# Mutating a minibinder against a DUF2188 domain-containing protein

The target was a DUF2188 domain-containing protein from Caulobacteraceae.

Target sequence (possibly one domain of the protein): MPTVISVAPEGEGWAVRCPEFENAMIFKSGARAEAAARRLAQRFGRAGRPCVLELRLRNGDVAGRFLCPAEQSLDPARSRAA

Starting binder sequence: MNKSLKFFLKQIKIYRLEIFKDGNKWIVDFLARFKDDPPDSRFEFTLIVTEEQLKIVIKNAKKYPGVKISYLN

Predicted starting complex, target first:
């Protein structure tokens, strides 16, 4: 099952959350939160954990969801064979 | 569980912790970077942690020579 990494407003800041990490990373801006969440998703992918990145707007509505596959499934040799 | 915190901490190098106790929880401001990134890619973020989690964070941070750890109260 893919991990959902969410970026959402929380209090006076922005939170990066996922179910596998009980703490939220709190950022001063949405742009910083999104950048960190994208980097975290890439690192999960290198560890073999596919992710969905869910970005929310200031009003809480979902702006988008992006599949971030595991790097093992993106091995260049396997991709060429497909 | 604390395995997800340990996994997260493996992804970063910590330069500074600023630690504040707020009631029965701990607020920890990090200055850190992802380990594969250049040193000038540092970023700040906050975690709200339990006392058990704080011990894990401090133990991890002390692995880095020159890390600055401050208590604000």
């Amino acid at each position: 099952m893919p991990t959902v990494i969410s970026v959402a407003p929380e209090g006076e800041g922005w939170a990066v959350r996922c179910p596998e990490f009980e703490n939220a990373m709190i950022f001063k801006s949405g742009a910083r939160a999104e950048a960190a969440a994208r980097r975290l998703a890439q690192r999960f992918g290198r560890a073999g954990r596919p992710c969905v990145l869910e970005l929310r707007l200031r009003n809480g509505d979902v702006a988008g969801r992006f599949l971030c596959p595991a790097e093992q499934s993106l091995d260049p040799a396997r991709s060429r064979a497909a | 569980m604390n395995k997800s915190l340990k996994f997260f901490l493996k992804q970063i190098k910590i330069y500074r912790l600023e630690i504040f106790k707020d009631g029965n929880k701990w607020i920890v401001d990090f200055l850190a970077r992802f380990k594969d990134d250049p040193p000038d890619s540092r970023f700040e973020f906050t975690l709200i942690v339990t006392e058990e989690q704080l011990k894990i964070v401090i133990k991890n941070a002390k692995k880095y020579p020159g890390v600055k750890i401050s208590y604000l109260n």

All structures and binding outcomes described here were computed, not measured.

## 1. D36->L and V49->A

Together, the binder mutations D36->L and V49->A were predicted to be severely damaging, so the starting design remained the reference, the best design so far. The binder's loop residue D36 had formed salt bridges with target R43 and R46, while V49, on strand 3, only grazed target N23. The variant could not be placed on the target with confidence. Loss of the carboxylate seemed the likelier cause, though the pair did not isolate it.

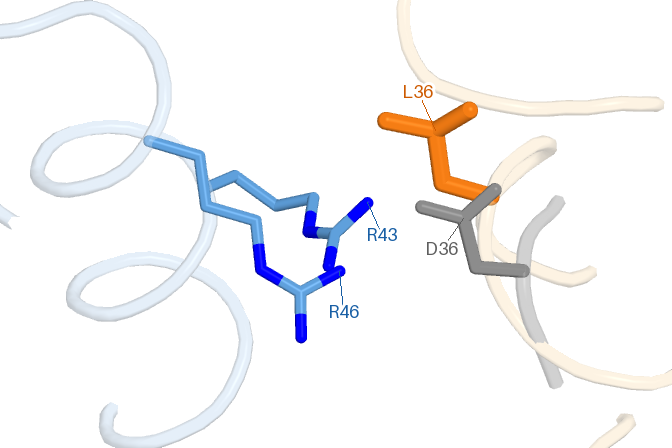
D36->L beside target R43 and R46, with the old side chain in gray, the new one in orange and target residues in blue. Here and below, any dashes link polar atoms that lie close in one sampled model; the discussion ignores those that don't recur across predictions.

## 2. Q11->R and D37->L

With Q11->R and D37->L, the modelled interface deteriorated, and neither was kept. On binder helix 1, Q11 had hydrogen-bonded to target R43; arginine still packed there but brought like charges together. In the binder's loop, L37 rested against target R39 where aspartate had made a salt bridge. Both mutations plausibly made a poorer electrostatic match for this arginine-rich helix.

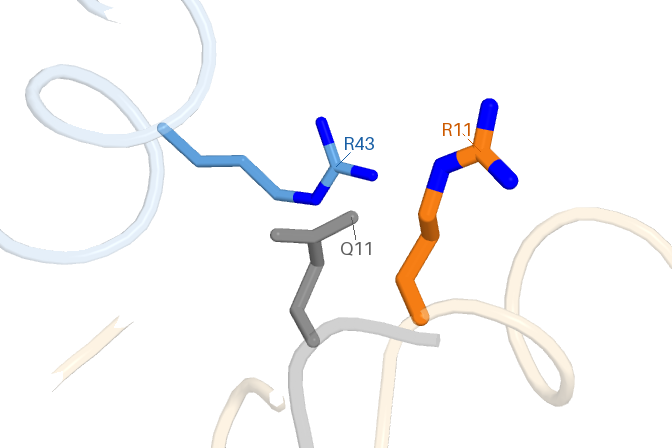
Q11->R shown with target R43.

## 3. D36->W and F45->L

Combining D36->W with F45->L made the modelled interface deteriorate sharply, and the reference stood. No reliable binding arrangement emerged. Tryptophan removed the charge that had paired with target R43 and R46, while leucine replaced a strand 3 ring that had lain against target M25 and F27. Either loss could have been responsible.

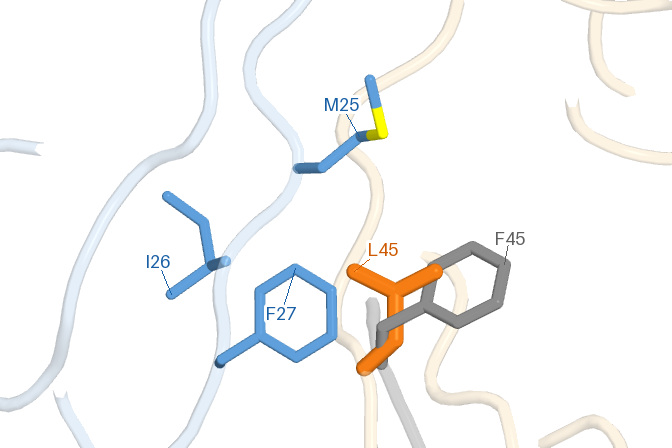
F45->L with target M25, I26 and F27.

## 4. N2->K

N2->K was predicted to be advantageous, and this variant became the reference. In the binder's N-terminal loop, asparagine and lysine alike made only glancing contact with target E22. A positive charge near that glutamate may have helped at a distance, but no new contact explained the gain.

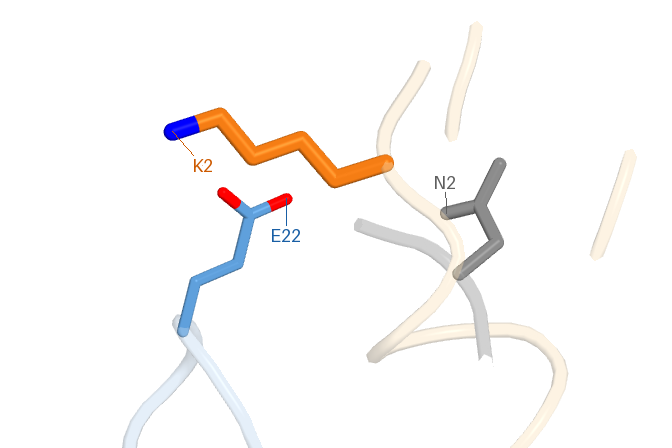
N2->K near target E22.

## 5. F45->M and Q53->L

The variant carrying F45->M and Q53->L was predicted to be severely damaging to binding and was dropped. Binder F45 had packed against target M25 and F27, and Q53, on helix 2, had hydrogen-bonded to target E22 and N23. Methionine is more flexible than a phenyl ring, and a leucine side chain cannot form hydrogen bonds. The variant's placement was too uncertain to show which mattered more.

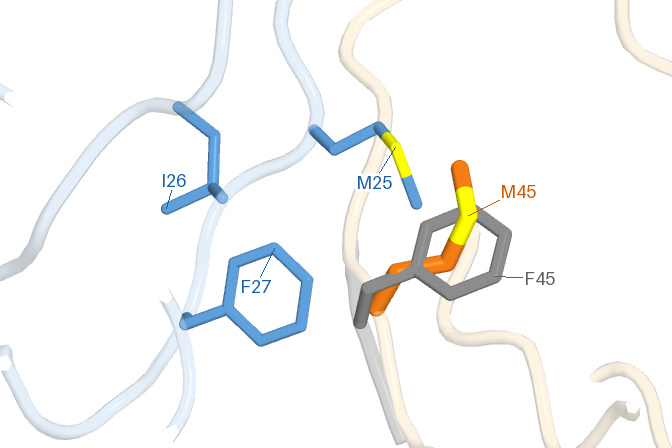
F45->M with target M25, I26 and F27, the variant superimposed on the earlier design's pose.

## 6. M1->S

The modelled interface improved with M1->S, which was carried forward alongside K2. The binder's terminal methionine had made no consistent target contact, whereas S1 formed a backbone hydrogen bond with target E22. Farther away, binder S41 gained one with target R39. Since these bonds involved backbone atoms, the smaller residue may have worked by letting the chain settle differently.

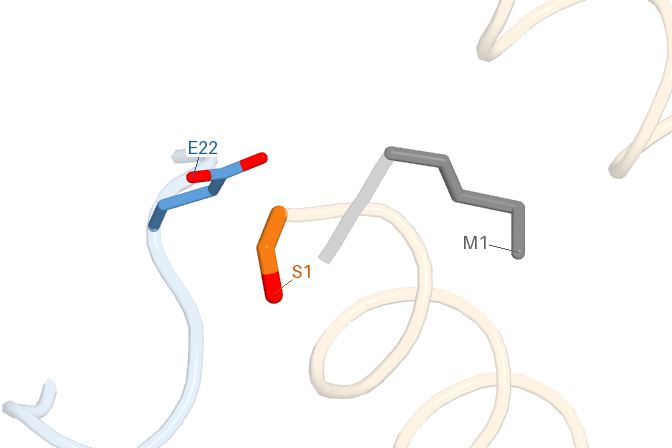
M1->S with target E22, the old binder superimposed on the new pose.

## 7. F43->H

F43->H was predicted to be highly damaging and was not retained. On binder strand 3, F43 had packed against target M25 and F27, but histidine found no lasting contact. Binder F34 also lost its packing against target R43, and S41 its bond to target R39, although binder S4 gained contacts with target E20 and F21. A smaller, more polar ring apparently suited this hydrophobic patch poorly.

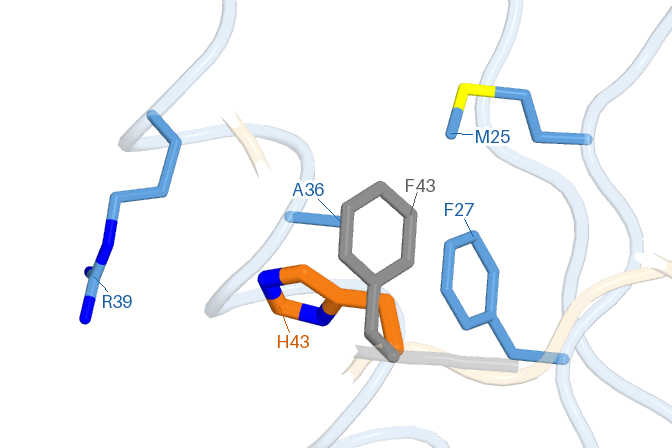
F43->H among target M25, F27, A36 and R39.

## 8. I12->L

I12->L was predicted to be tolerated, with no real gain, so the reference kept isoleucine. Neither side chain at this position on binder strand 1 engaged the target consistently, which fitted a neutral exchange between similar hydrophobic residues.

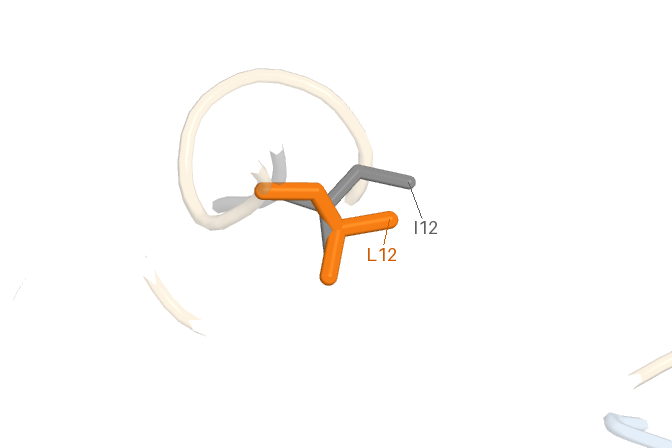
I12->L, with no target residue near enough to be drawn.

## 9. F43->N

The modelled interface deteriorated badly with F43->N, and phenylalanine stayed. Asparagine merely brushed target R39, giving up the ring's contacts with target M25 and F27. Binder S4 gained packing against target F21, but binder F34 came away from target L40 and S41 lost its bond to target R39. As with histidine, a smaller polar side chain seemed unable to replace the nonpolar surface.

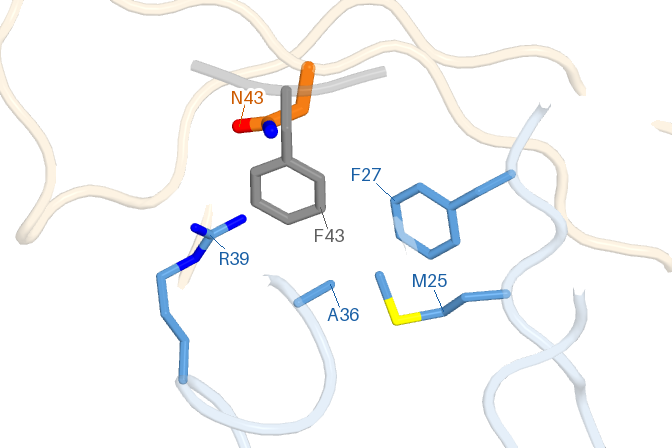
F43->N among target M25, F27, A36 and R39.

## 10. S41->K

S41->K was predicted to be damaging, leaving the reference unchanged. The binder's loop serine had made a backbone hydrogen bond with target R39, whereas lysine hardly reached that residue. Lysine has the same backbone groups, so its bulk or its positive charge near the arginine probably disturbed the loop.

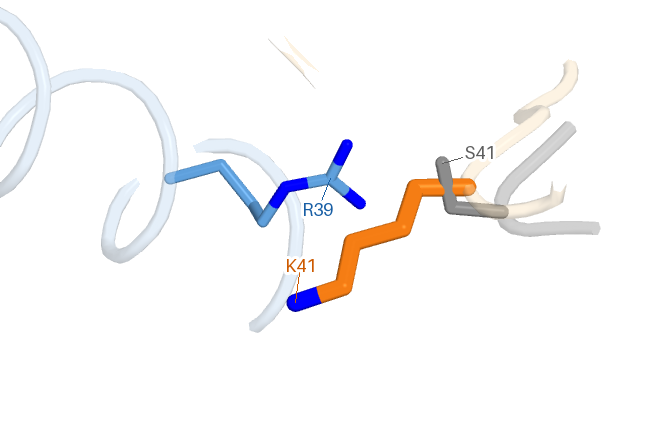
S41->K beside target R39.

## 11. S41->L and E44->Q

When S41->L was paired with E44->Q, the modelled interface deteriorated, and both were discarded. Binder L41 lost the backbone bond to target R39, while position 44, on strand 3, only skimmed target F27 and K28 before and after. Since neutral leucine lost the same bond as lysine, size at position 41 looked a better explanation than charge alone, though E44->Q could have contributed.

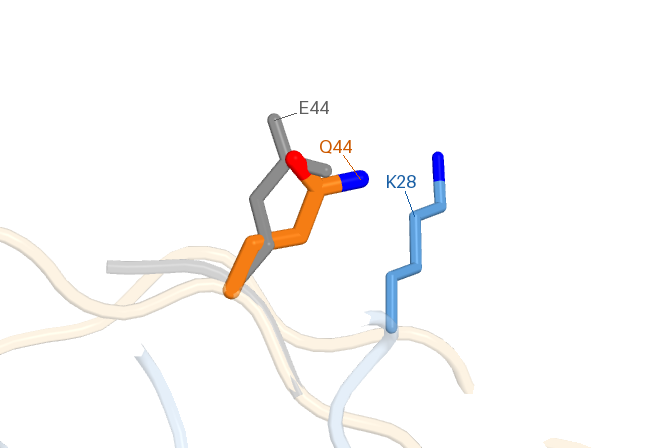
E44->Q beside target K28.

## 12. L47->A

L47->A was predicted to be severely damaging and was set aside. From binder strand 3, leucine had reached target F21 and M25; alanine made only marginal contact with target A24. Binder F43 lost target M25 as well, and S41 its bond to target R39. New packing by binder S4 and F7 did not compensate, suggesting that leucine's bulk was needed to fill the hydrophobic centre.

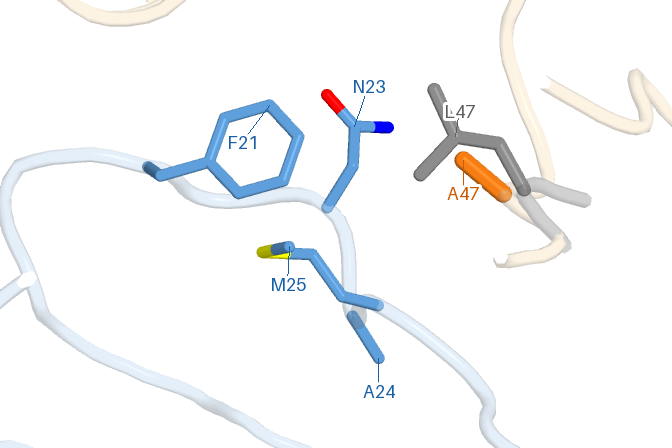
L47->A with target F21, N23, A24 and M25.

## 13. F8->L and Y71->H

With F8->L and Y71->H, the modelled interface improved greatly, and both entered the reference. On binder helix 1, L8 preserved the packing against target F21 and M25, while its neighbour F7 gained target E20, F21 and F44. In exchange, binder L5 lost packing against target F21, Q11 lost packing against target R43, and D36 lost its salt bridge to target R46.

Position 71, on binder strand 4, had no persistent target contact with either side chain. The smaller leucine may have let helix 1 reseat and bring F7 into play, but neither mutation was tested alone, so the credit belonged to the pair.

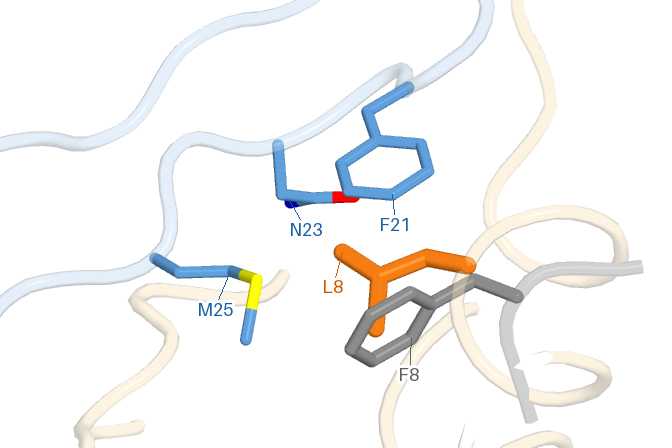
F8->L with target F21, N23 and M25.

## 14. I48->T

The modelled interface held roughly steady with I48->T, which was not adopted. This strand 3 position kept its backbone hydrogen bond to target N23, an interaction that need not depend on the side chain. Binder Q11 lost packing against target F21, and F43 against target M25, at little apparent cost.

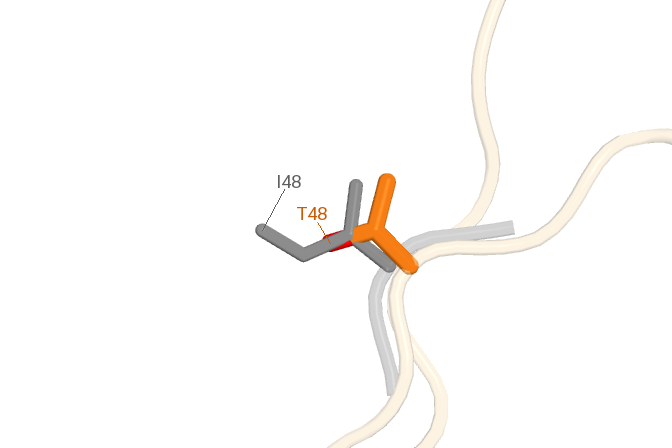
I48->T, with no target residue within drawing range.

## 15. L5->Y

L5->Y was predicted to be damaging, so leucine remained. On binder helix 1, L5 had lightly touched target E22 and N23, and tyrosine added only a faint contact with target F21. Meanwhile, binder F7 and Q11 both lost their packing against that phenylalanine. The larger ring may have nudged the helix out of position.

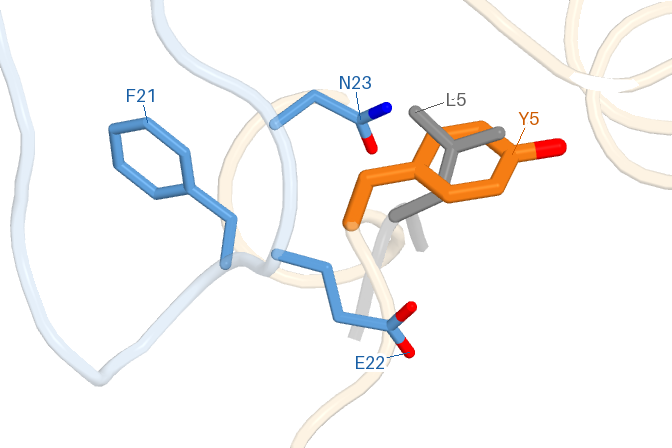
L5->Y near target F21, E22 and N23.

## 16. F43->Y and Q53->H

F43->Y together with Q53->H made the modelled interface deteriorate steeply, and neither was carried forward. Binder Y43 still lay against target F27 but met A35 and A36 in place of M25. Binder H53 only grazed target E22 and N23, where glutamine had made hydrogen bonds. Elsewhere, binder Q11 shifted its packing from target F21 to R43, and binder S4 picked up F21. The added hydroxyl, the lost hydrogen bonds or both could have been to blame.

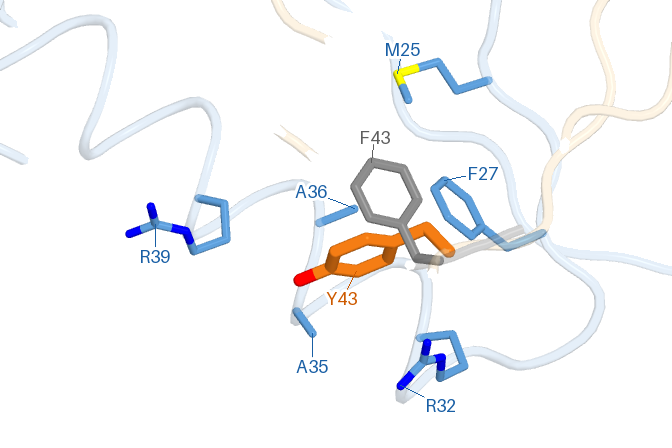
F43->Y among target M25, F27, R32, A35, A36 and R39.

## 17. K35->E and F45->L

K35->E and F45->L were jointly predicted to be tolerated, without displacing the reference. Binder L45 maintained the packing against target M25 and F27, while loop residue 35 lost its backbone bond to target R43. Binder F43 lost target M25, but L8 gained target N23, Q11 gained target L40, and D36 regained its salt bridge to target R46. Leucine thus seemed acceptable at position 45, casting suspicion on D36->W in variant 3, although the backgrounds differed.

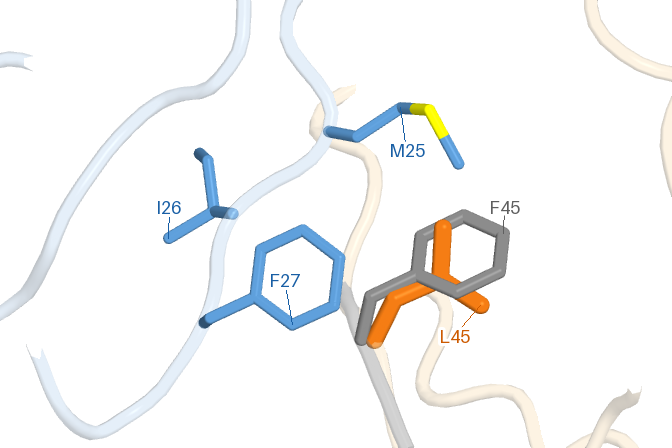
F45->L alongside target M25, I26 and F27.

## 18. V49->A

On its own, V49->A left the modelled interface about the same, and the reference retained valine. Both side chains sat at the fringe of target N23. Along the same binder strand, I48 gained packing against target I26 as L47 lost it against target M25. This pointed to D36->L as the main problem in variant 1, albeit in an earlier background.

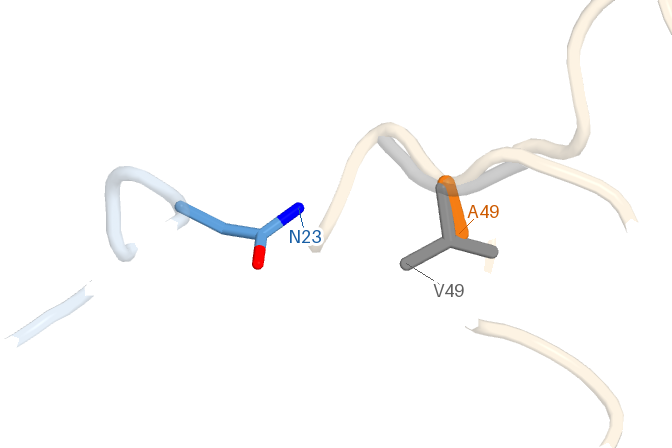
V49->A near target N23.

## 19. E44->Q

E44->Q alone was predicted to be tolerated, but offered no clear benefit and was not kept. In this reference, binder E44 formed a salt bridge with target K28; glutamine gave that up and only brushed target F27. The bridge apparently contributed little, as is common for surface ion pairs, which made S41->L the likelier cause of the decline in variant 11.

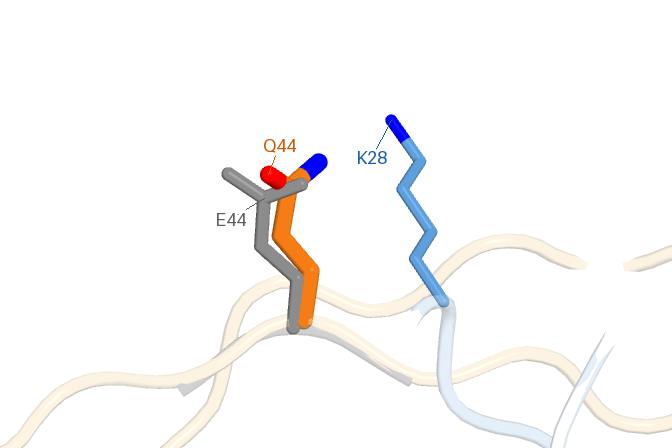
E44->Q shown with target K28.

## The final design and what the target favored

The best design was variant 13, carrying M1->S, N2->K, F8->L and Y71->H. Its modelled interface was greatly improved over the start and was predicted with confidence.

Final binder sequence: SKKSLKFLLKQIKIYRLEIFKDGNKWIVDFLARFKDDPPDSRFEFTLIVTEEQLKIVIKNAKKYPGVKISHLN

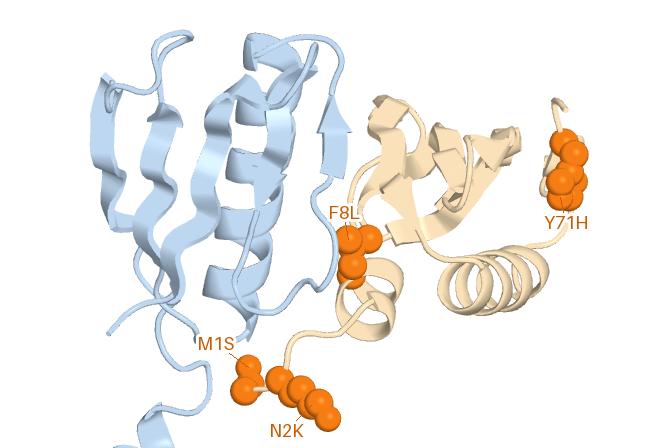
The whole final complex, with the target in pale blue, the binder in pale orange and side chains that differ from the start as orange spheres.

The predictions favored hydrophobic cover over target F21, M25 and F27. Binder strand 3, held by backbone hydrogen bonds from T46 to target I26 and from I48 to target N23, supplied much of it through F43, F45 and L47. Position 43 did best with phenylalanine and position 47 needed more bulk than alanine, whereas position 45 accepted leucine in one context. Binder F7 and L8 extended this cover from helix 1, and F34 lay against the target helix at A36, R39, L40 and R43.

Around that core, the target's arginines favored acidic or neutral polar partners: binder D36 and Q11 for target R43, and a small serine at binder position 41 for target R39. Near target E22, serine and lysine were preferred at binder positions 1 and 2, while binder Q53 hydrogen-bonded to target E22 and N23. Binder positions 12, 44, 48 and 49 tolerated the modest changes tried.

The predictions argued against small polar residues at binder position 43, truncation at 47, and bulkier side chains at 5 or 41. With less certainty, because these mutations came only in pairs, they also disfavored replacing D36 or Q53 and making the binder more positive opposite the target's arginines.